A tyrosine sits on a strand of the target, an SSCRP protein from leotiomyceta, in a site lined with aromatic, polar and charged side chains. The binder is a 126-residue nanobody. Every structure and binding outcome here is predicted, and none has been measured.

Target: MKFFLALTSAILGAALAAPGQEMQKRQITEVTLFLYGAGDAGYSITVPTNGASIPIDNPLSVSRVSTVCGATCFLTGAQGSSVMVRCNQGADIGPPQPQVSAICFRN

Starting nanobody: QVQLVESGGGSVQAGGSLRLSCAASGNSLFHYRVGWFRQAPGKEREGVAALLSALGRTYYADSVKGRFTVSLDNAKNTVYLQMNSLKPEDTALYYCAAREPFVPSPWSSVESYDYWGQGTQVTVSA

Backbone model:
């Protein structure tokens, strides 16, 4: 009877560290997109890198987009624009128009 | 979150050149407005130059226009200030600063910048 209890306790306690996740910088689970309007106008959004389509409800007319590293992103505009945005690059939207969705895929 | 470290300061004779570096860790400077500021003893901190790389925009104080050039090396996440034709009046502690691109403030407004380096000294002797 004593042996069973001791074995159960010792094994469980030591192994977990499950640390949950030591996933440091190797995986980027979301990226920031910067959406540039006229002048100093603009906004940023956070998009998961798992291919989920994220709706955008900001009516600002957007002329250019940039993304942080870790993903490749695609944006669809209210007037039919479709752009791909890569790490630390700008993508122009012509004609300027509100954006309605973004989807990002982890690199 | 961005951490900024300046380097490249030193002493030079008038007419000389120096190149300051502002290396960033954390977020990429490509998306931020990055400014160079300077402060001479007994004077207020003033804007020298600024860059918003994502839009290809640069700004210069009138006193340095044509002599100073700001640029980004995106791969190194480092902004440079190339300073040519230096004058004794350019003697100051030079700071790198960064802010979000969408703040509706003048490029030279010290109070609008959120992240600051610790500064690098430039001394120009006659």
């Amino acid at each position: 009877m004593k042996f069973f209890l001791a074995l159960t306790s010792a094994i469980l306690g030591a192994a977990l560290a499950a640390p949950g996740q030591e996933m440091q910088k190797r995986q980027i689970t979301e990226v920031t997109l910067f959406l540039y309007g006229a002048g100093d106008a603009g906004y940023s959004i956070t998009v998961p890198t798992n291919g989920a389509s994220i709706p955008i409800d900001n009516p600002l007319s957007v002329s250019r987009v940039s993304t942080v590293c870790g993903a490749t992103c695609f944006l669809t505009g209210a007037q039919g624009s479709s752009v791909m945005v890569r790490c630390n690059q700008g993508a122009d939207i012509g004609p300027p128009q509100p954006q309605v969705s973004a989807i990002c895929f982890r690199n | 979150q961005v951490q900024l470290v300046e380097s490249g300061g030193g002493s030079v004779q008038a007419g000389g050149s120096l190149r300051l570096s502002c290396a960033a860790s954390g977020n990429s400077l490509f998306h931020y407005r990055v400014g160079w500021f300077r402060q001479a003893p007994g004077k207020e901190r003033e804007g020298v130059a600024a860059l918003l790389s994502a839009l290809g925009r640069t700004y210069y104080a009138d006193s340095v226009k044509g002599r100073f050039t700001v640029s980004l090396d995106n791969a190194k996440n480092t902004v440079y200030l190339q300073m040519n034709s230096l004058k004794p009046e350019d003697t100051a502690l030079y700071y790198c600063a960064a802010r979000e691109p969408f703040v509706p403030s003048p490029w030279s407004s010290v109070e609008s910048y959120d992240y600051w380096g610790q500064g690098t000294q430039v001394t120009v002797s006659a």

Numbering is sequential along each chain, not by an antibody scheme. Residues are the nanobody's unless marked as the target's. At the start, CDR1 lies by target S66 and N88, CDR2 by target Y36 and R64, and CDR3 by target F34, Y36 and Y43. Each step is made on the reference, the best design so far, and compared with it.

Problem: How does F30→I + L55→F, in CDR1 and CDR2, fare?

Solution: It is predicted to impair binding severely. F30 rests against target S66, N88 and Q89, and L55 against target Y36 and R64. The variant cannot be placed reliably, so its contacts are unknown and neither substitution can be singled out.

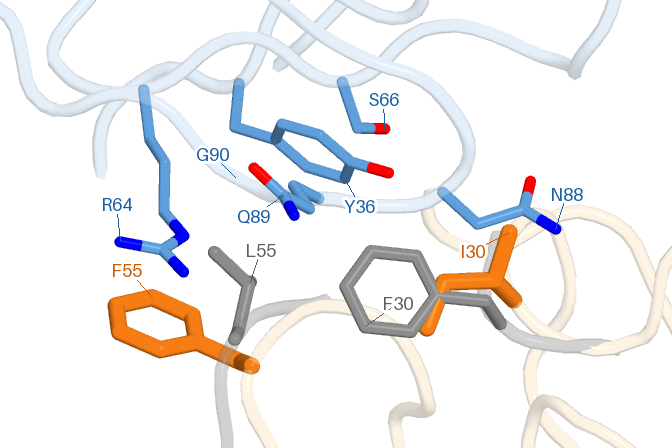
F30→I + L55→F, laid onto the earlier pose near target Y36, R64 and N88, with old side chains gray, new ones orange and target residues blue. Dashes in these pictures mark polar contacts in a single prediction; the text counts only contacts that most of the models share.

Problem: What about F30→Q + V103→K, in CDR1 and CDR3?

Solution: The pair is computed to be unfavorable. Q30 trades the ring's broad contact for a hydrogen bond to target N88, while H31 and N74 lose theirs to that residue. K103 finds no lasting partner. Y59 gains a bond to target D40, apparently too little compensation.

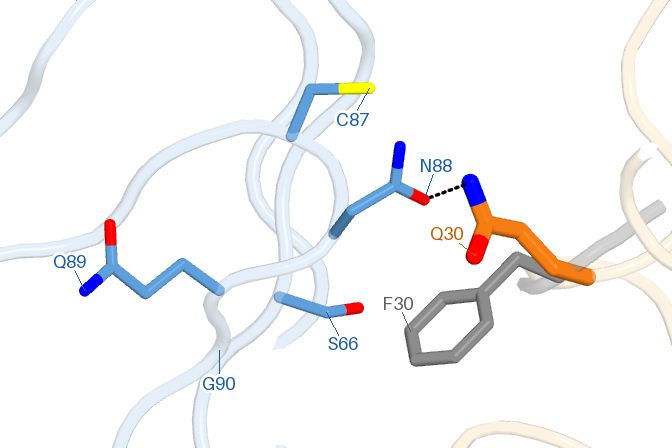
F30→Q beside target S66, N88 and Q89.

Problem: What comes of F30→T + L55→D?

Solution: Predicted binding is greatly impaired, and no dependable pose emerges. Aspartate might in principle pair with target R64, but both substitutions give up hydrophobic surface, a possible cause.

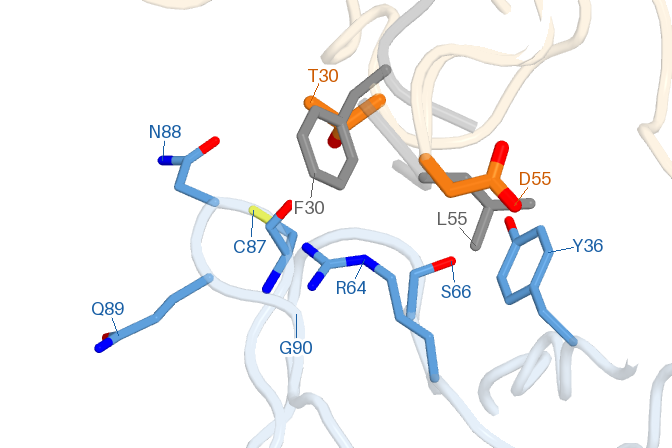
F30→T + L55→D near target Y36, R64 and N88.

Problem: What does a hydroxyl do in CDR3, with F102→Y?

Solution: It is predicted to impair binding. The ring stays among target F34, Y36 and Y43 and adds hydrogen bonds to target S44 and the Y43 backbone, but leaves target L35. The new bonds may not repay the cost of stripping water from a hydroxyl.

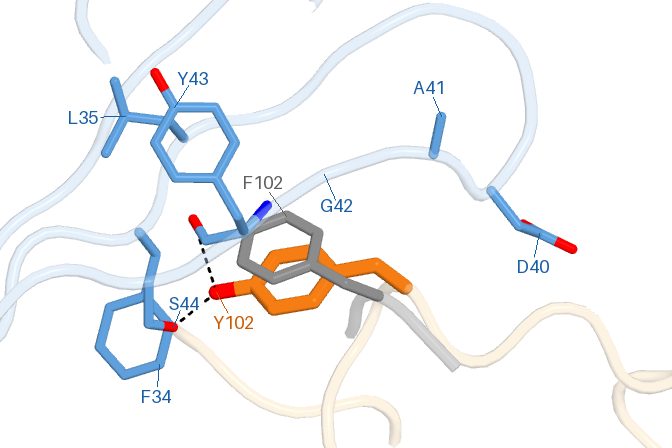
F102→Y, with the old binder laid onto the new pose, near target F34, L35, Y43 and S44.

Problem: How does F30→Y + H31→N in CDR1 compare?

Solution: This step is computed to be favorable and becomes the reference. Y30 keeps the ring's contacts and adds hydrogen bonds to target R64 and the G90 backbone. The smaller N31 retains contact with target F34 and bonds to target S66 and the T67 backbone, but lets go of target V68 and N88. The hydroxyl is a plausible contributor, though credit belongs to the pair.

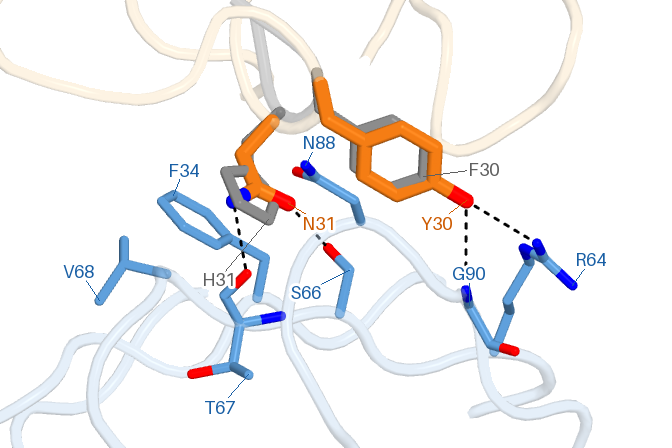
F30→Y + H31→N among target F34, R64, S66, T67 and G90.

Problem: What is the effect of P101→I in CDR3?

Solution: A large impairment of binding is predicted. Proline touches target F34, whereas isoleucine meets target Y36 instead. Proline also restricts the backbone and may be shaping the loop that presents F102.

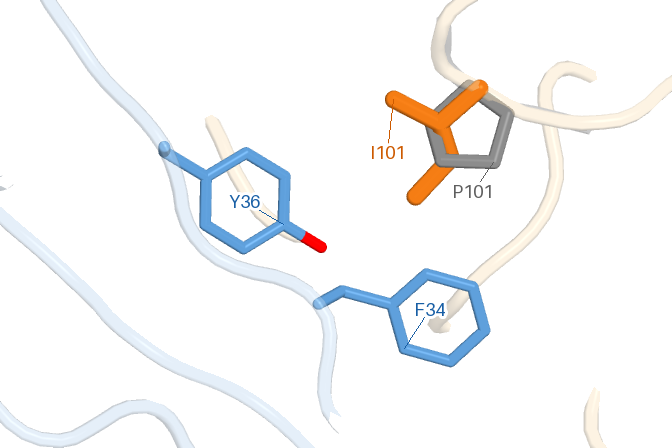
P101→I beside target F34 and Y36.

Problem: What follows from N27→Q in CDR1?

Solution: It is computed to be neutral, and the reference stands. Neither amide holds on to the target, so the extra length probably goes unnoticed.

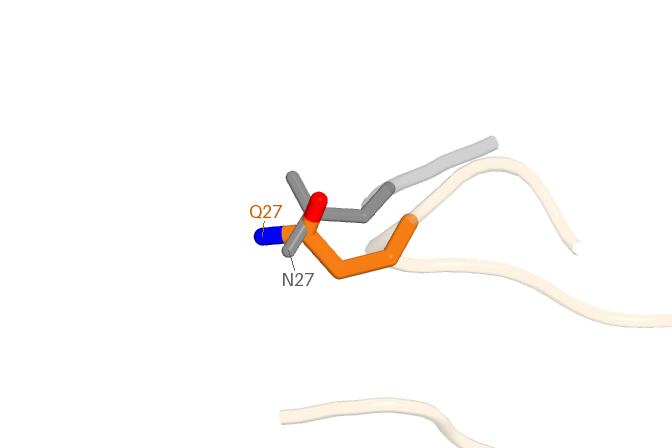
N27→Q, with no target residue close enough to draw.

Problem: How does Y30→H + F102→V turn out?

Solution: The combination is computed to be highly unfavorable, and its placement is uncertain. Histidine is shorter than the tyrosine that reaches target R64, and valine offers much less surface to target F34, Y36 and Y43. Either could matter.

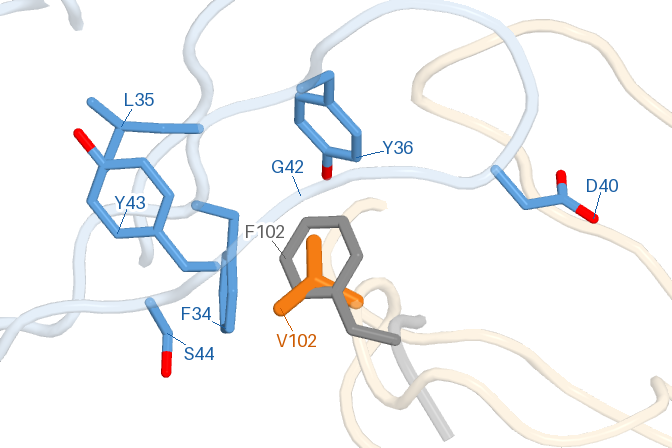
F102→V near target F34, Y36 and Y43.

Problem: And Y30→R + Y59→L, in CDR1 and CDR2?

Solution: Binding is predicted to be sharply impaired. R30 loses the tyrosine's bonds and puts a positive charge near target R64. Position 59 only grazes target D40 before and after, so repulsion is the likelier explanation.

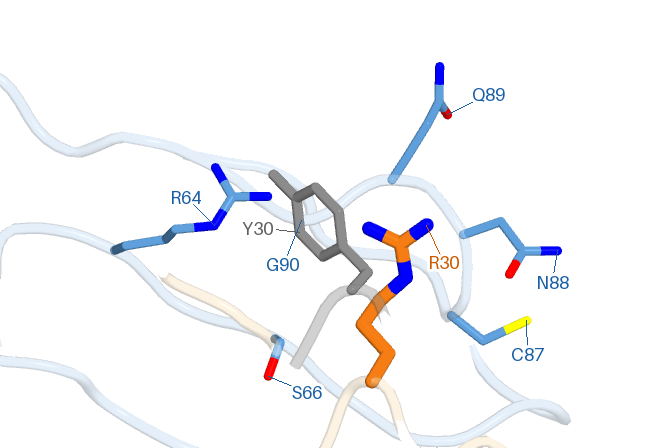
Y30→R near target R64, S66 and N88.

Problem: What happens with Y30→G alone?

Solution: The substitution is computed to be very unfavorable. The ring contacts and hydrogen bonds vanish, the pose shifts, and glycine merely brushes target Y36. The tyrosine seems to help fix the nanobody's orientation.

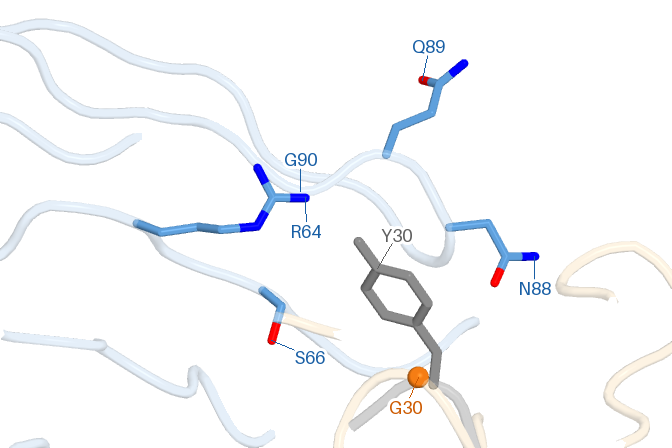
Y30→G near target R64, N88 and G90.

Problem: What does Y30→H do by itself?

Solution: It is predicted to impair binding greatly. Histidine lies against target N88 but reaches neither target R64 nor G90. A smaller aromatic ring appears insufficient, even with F102 intact.

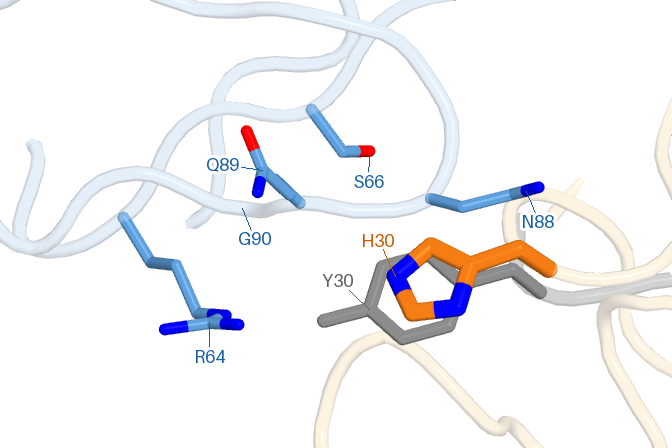
Y30→H beside target R64, N88 and G90.

Problem: How does S28→T + S112→G, in CDR1 and CDR3, perform?

Solution: It is predicted to improve binding, and both substitutions carry forward. T28 keeps serine's hydrogen bond to target N88 and, with its extra methyl, adds contact with target C69. Position 112 stays clear of the target, though an indirect effect on the loop remains possible.

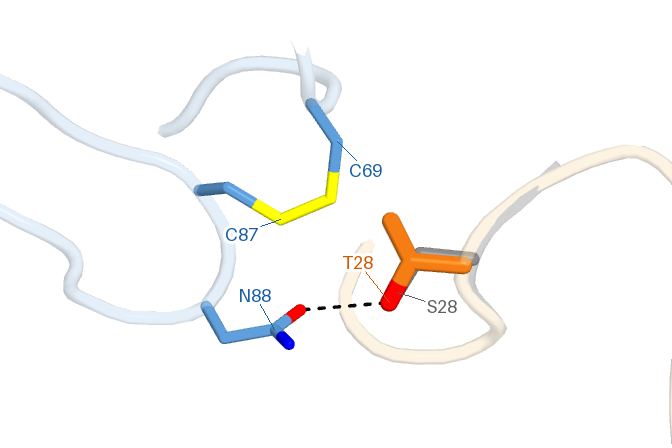
S28→T beside target C69, C87 and N88.

Problem: What results from R33→S + L55→Y, in CDR1 and CDR2?

Solution: The result is computed to be strongly unfavorable. Serine loses R33's faint contact with target D40, while Y55 meets target Y36 and R64 as leucine does. R57 and Y59 gain contacts at target G39 and D40, but T28 leaves target C69 and N74 leaves target N88. These exchanges do not clearly explain so large a drop.

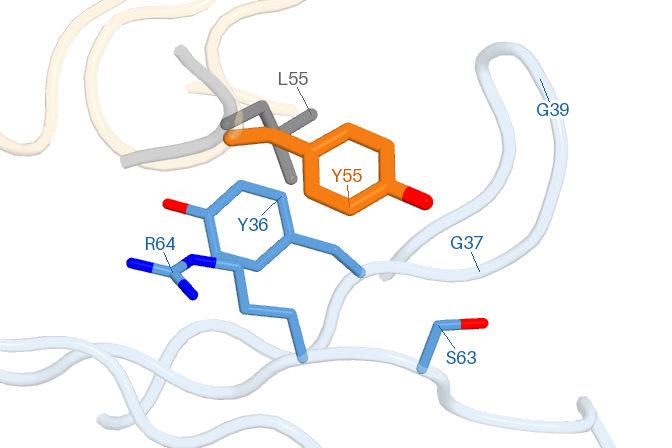
L55→Y near target Y36, G39 and R64.

Problem: Where does Y30→F + P101→K lead?

Solution: Predicted binding is heavily impaired. F30 keeps the ring against target S66 and N88 but cannot bond to target R64 or G90. K101 gives up proline's contact with target F34. The loss cannot be divided between them.

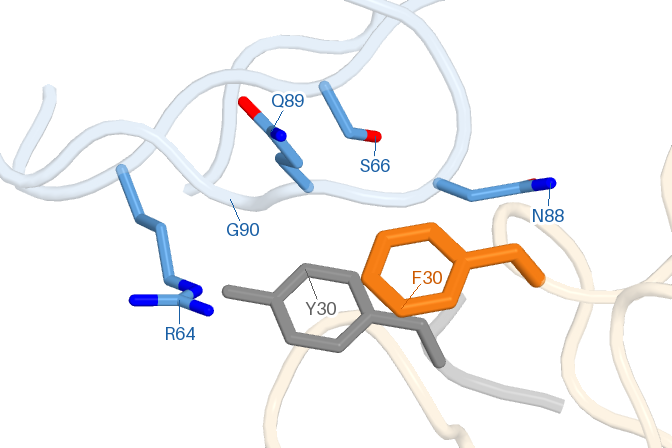
Y30→F near target R64, S66, N88 and G90.

Problem: What about T28→Y + P101→L?

Solution: This pair is computed to be very unfavorable. Y28 lies against target C69 and N88 but loses the hydrogen bond to the latter. L101 touches both target F34 and Y36, yet the extra contact may not make up for that bond or for proline's rigidity.

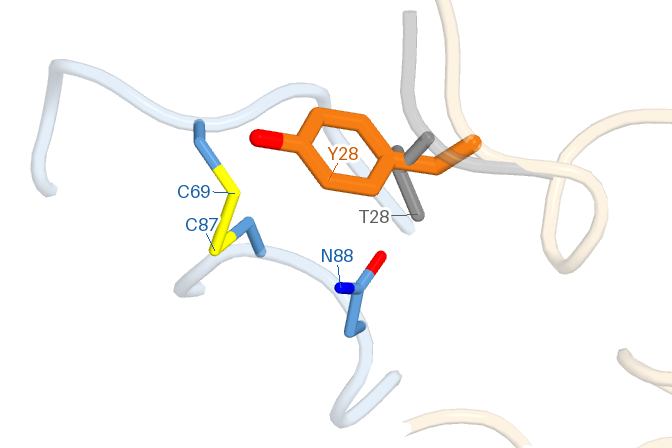
T28→Y beside target C69, C87 and N88.

Problem: What does the charge reversal D114→K do in CDR3?

Solution: Predicted binding is essentially unchanged, and the reference stays. Neither side chain engages the target consistently, which probably explains the indifference.

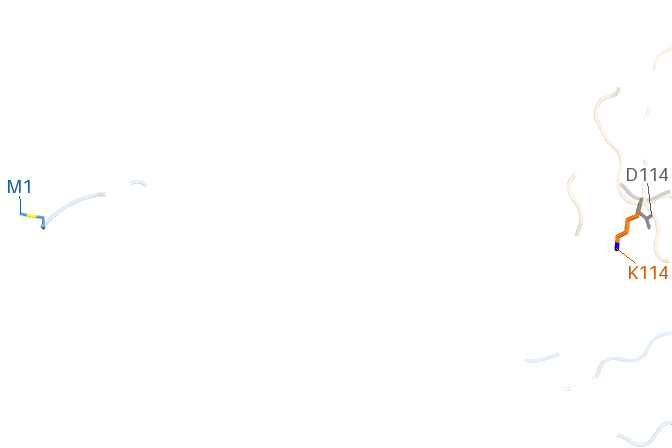
D114→K with target M1.

Problem: How does V103→P in CDR3 fare?

Solution: The substitution is computed to be favorable and joins the reference. Neither residue has a lasting target contact, but neighboring P104 now settles against target D40, while F102 leaves target A41. Proline likely acts by reshaping or stiffening the loop.

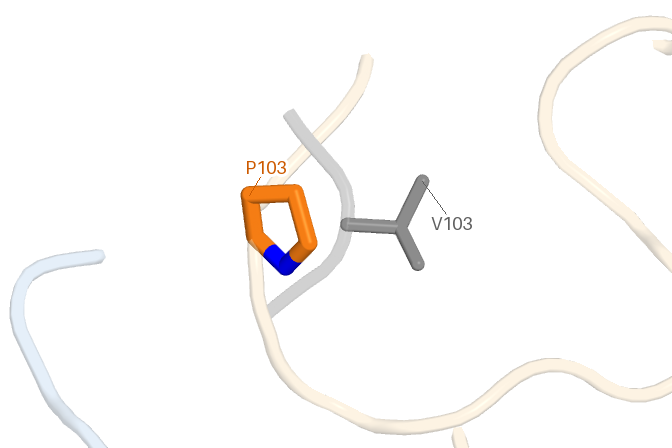
V103→P, with no target residue close enough to draw.

Problem: What is the outcome of N31→W?

Solution: Binding is predicted to be severely impaired. Tryptophan covers target F34, T67 and V68 but forfeits the bonds to target S66 and the T67 backbone. Y30 also leaves target S66, and R33 loses the salt bridge it makes to target D40 in this reference, suggesting that the bulk displaces its neighbors.

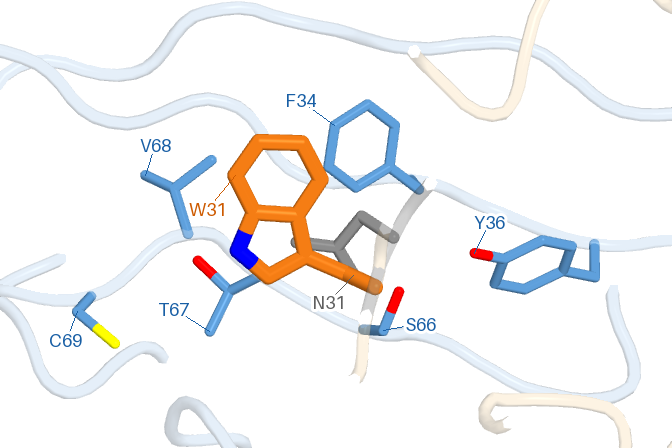
N31→W among target F34, S66, T67 and V68.

Problem: How does Y30→D + L55→G compare?

Solution: It is computed to be deeply unfavorable. D30 only skims target Y36, S66 and N88 and forms no salt bridge with target R64. G55 loses target Y36 and scarcely reaches target R64. New contacts from T28, R57 and Y59 apparently cannot replace the missing side chains.

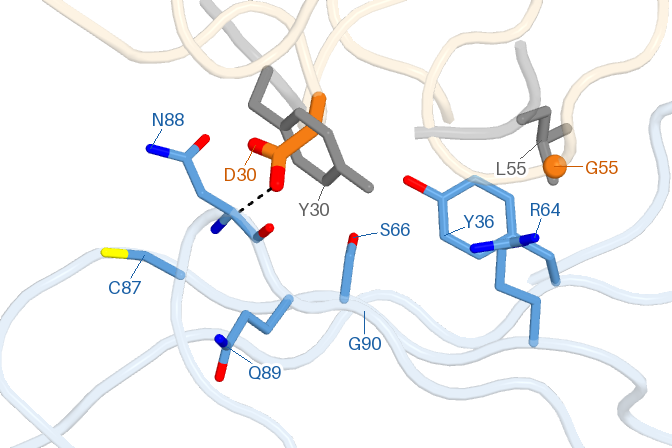
Y30→D + L55→G near target Y36, R64, S66 and N88.

The best design carries S28→T + F30→Y + H31→N + V103→P + S112→G. It is predicted to improve binding greatly over the start, and its interface is modelled with confidence.

Final nanobody: QVQLVESGGGSVQAGGSLRLSCAASGNTLYNYRVGWFRQAPGKEREGVAALLSALGRTYYADSVKGRFTVSLDNAKNTVYLQMNSLKPEDTALYYCAAREPFPPSPWSSVEGYDYWGQGTQVTVSA

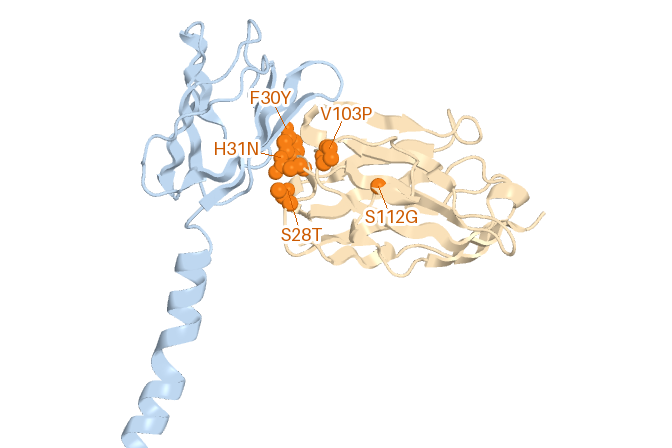
The final complex, with the target pale blue, the nanobody pale orange and side chains that differ from the start as orange spheres.

Against this target, the predictions favor tyrosine at 30, with its ring against target S66 and N88 and its hydroxyl reaching target R64 and G90. Beside it they favor compact hydrogen bonders: asparagine at 31 for target S66 and T67, and threonine at 28 for target N88. In CDR3 they favor phenylalanine at 102 among target F34, L35, Y36 and Y43, flanked by prolines at 101 and 103. Leucine at 55 covers target Y36 and R64, and arginines at 33 and 57 pair with target D40, though none of these is tested alone.

The predictions argue against a small or charged residue at 30, tryptophan at 31, a hydroxyl at 102 and replacing P101. The substitutions tried at 27 and 114, outside the interface, make little difference.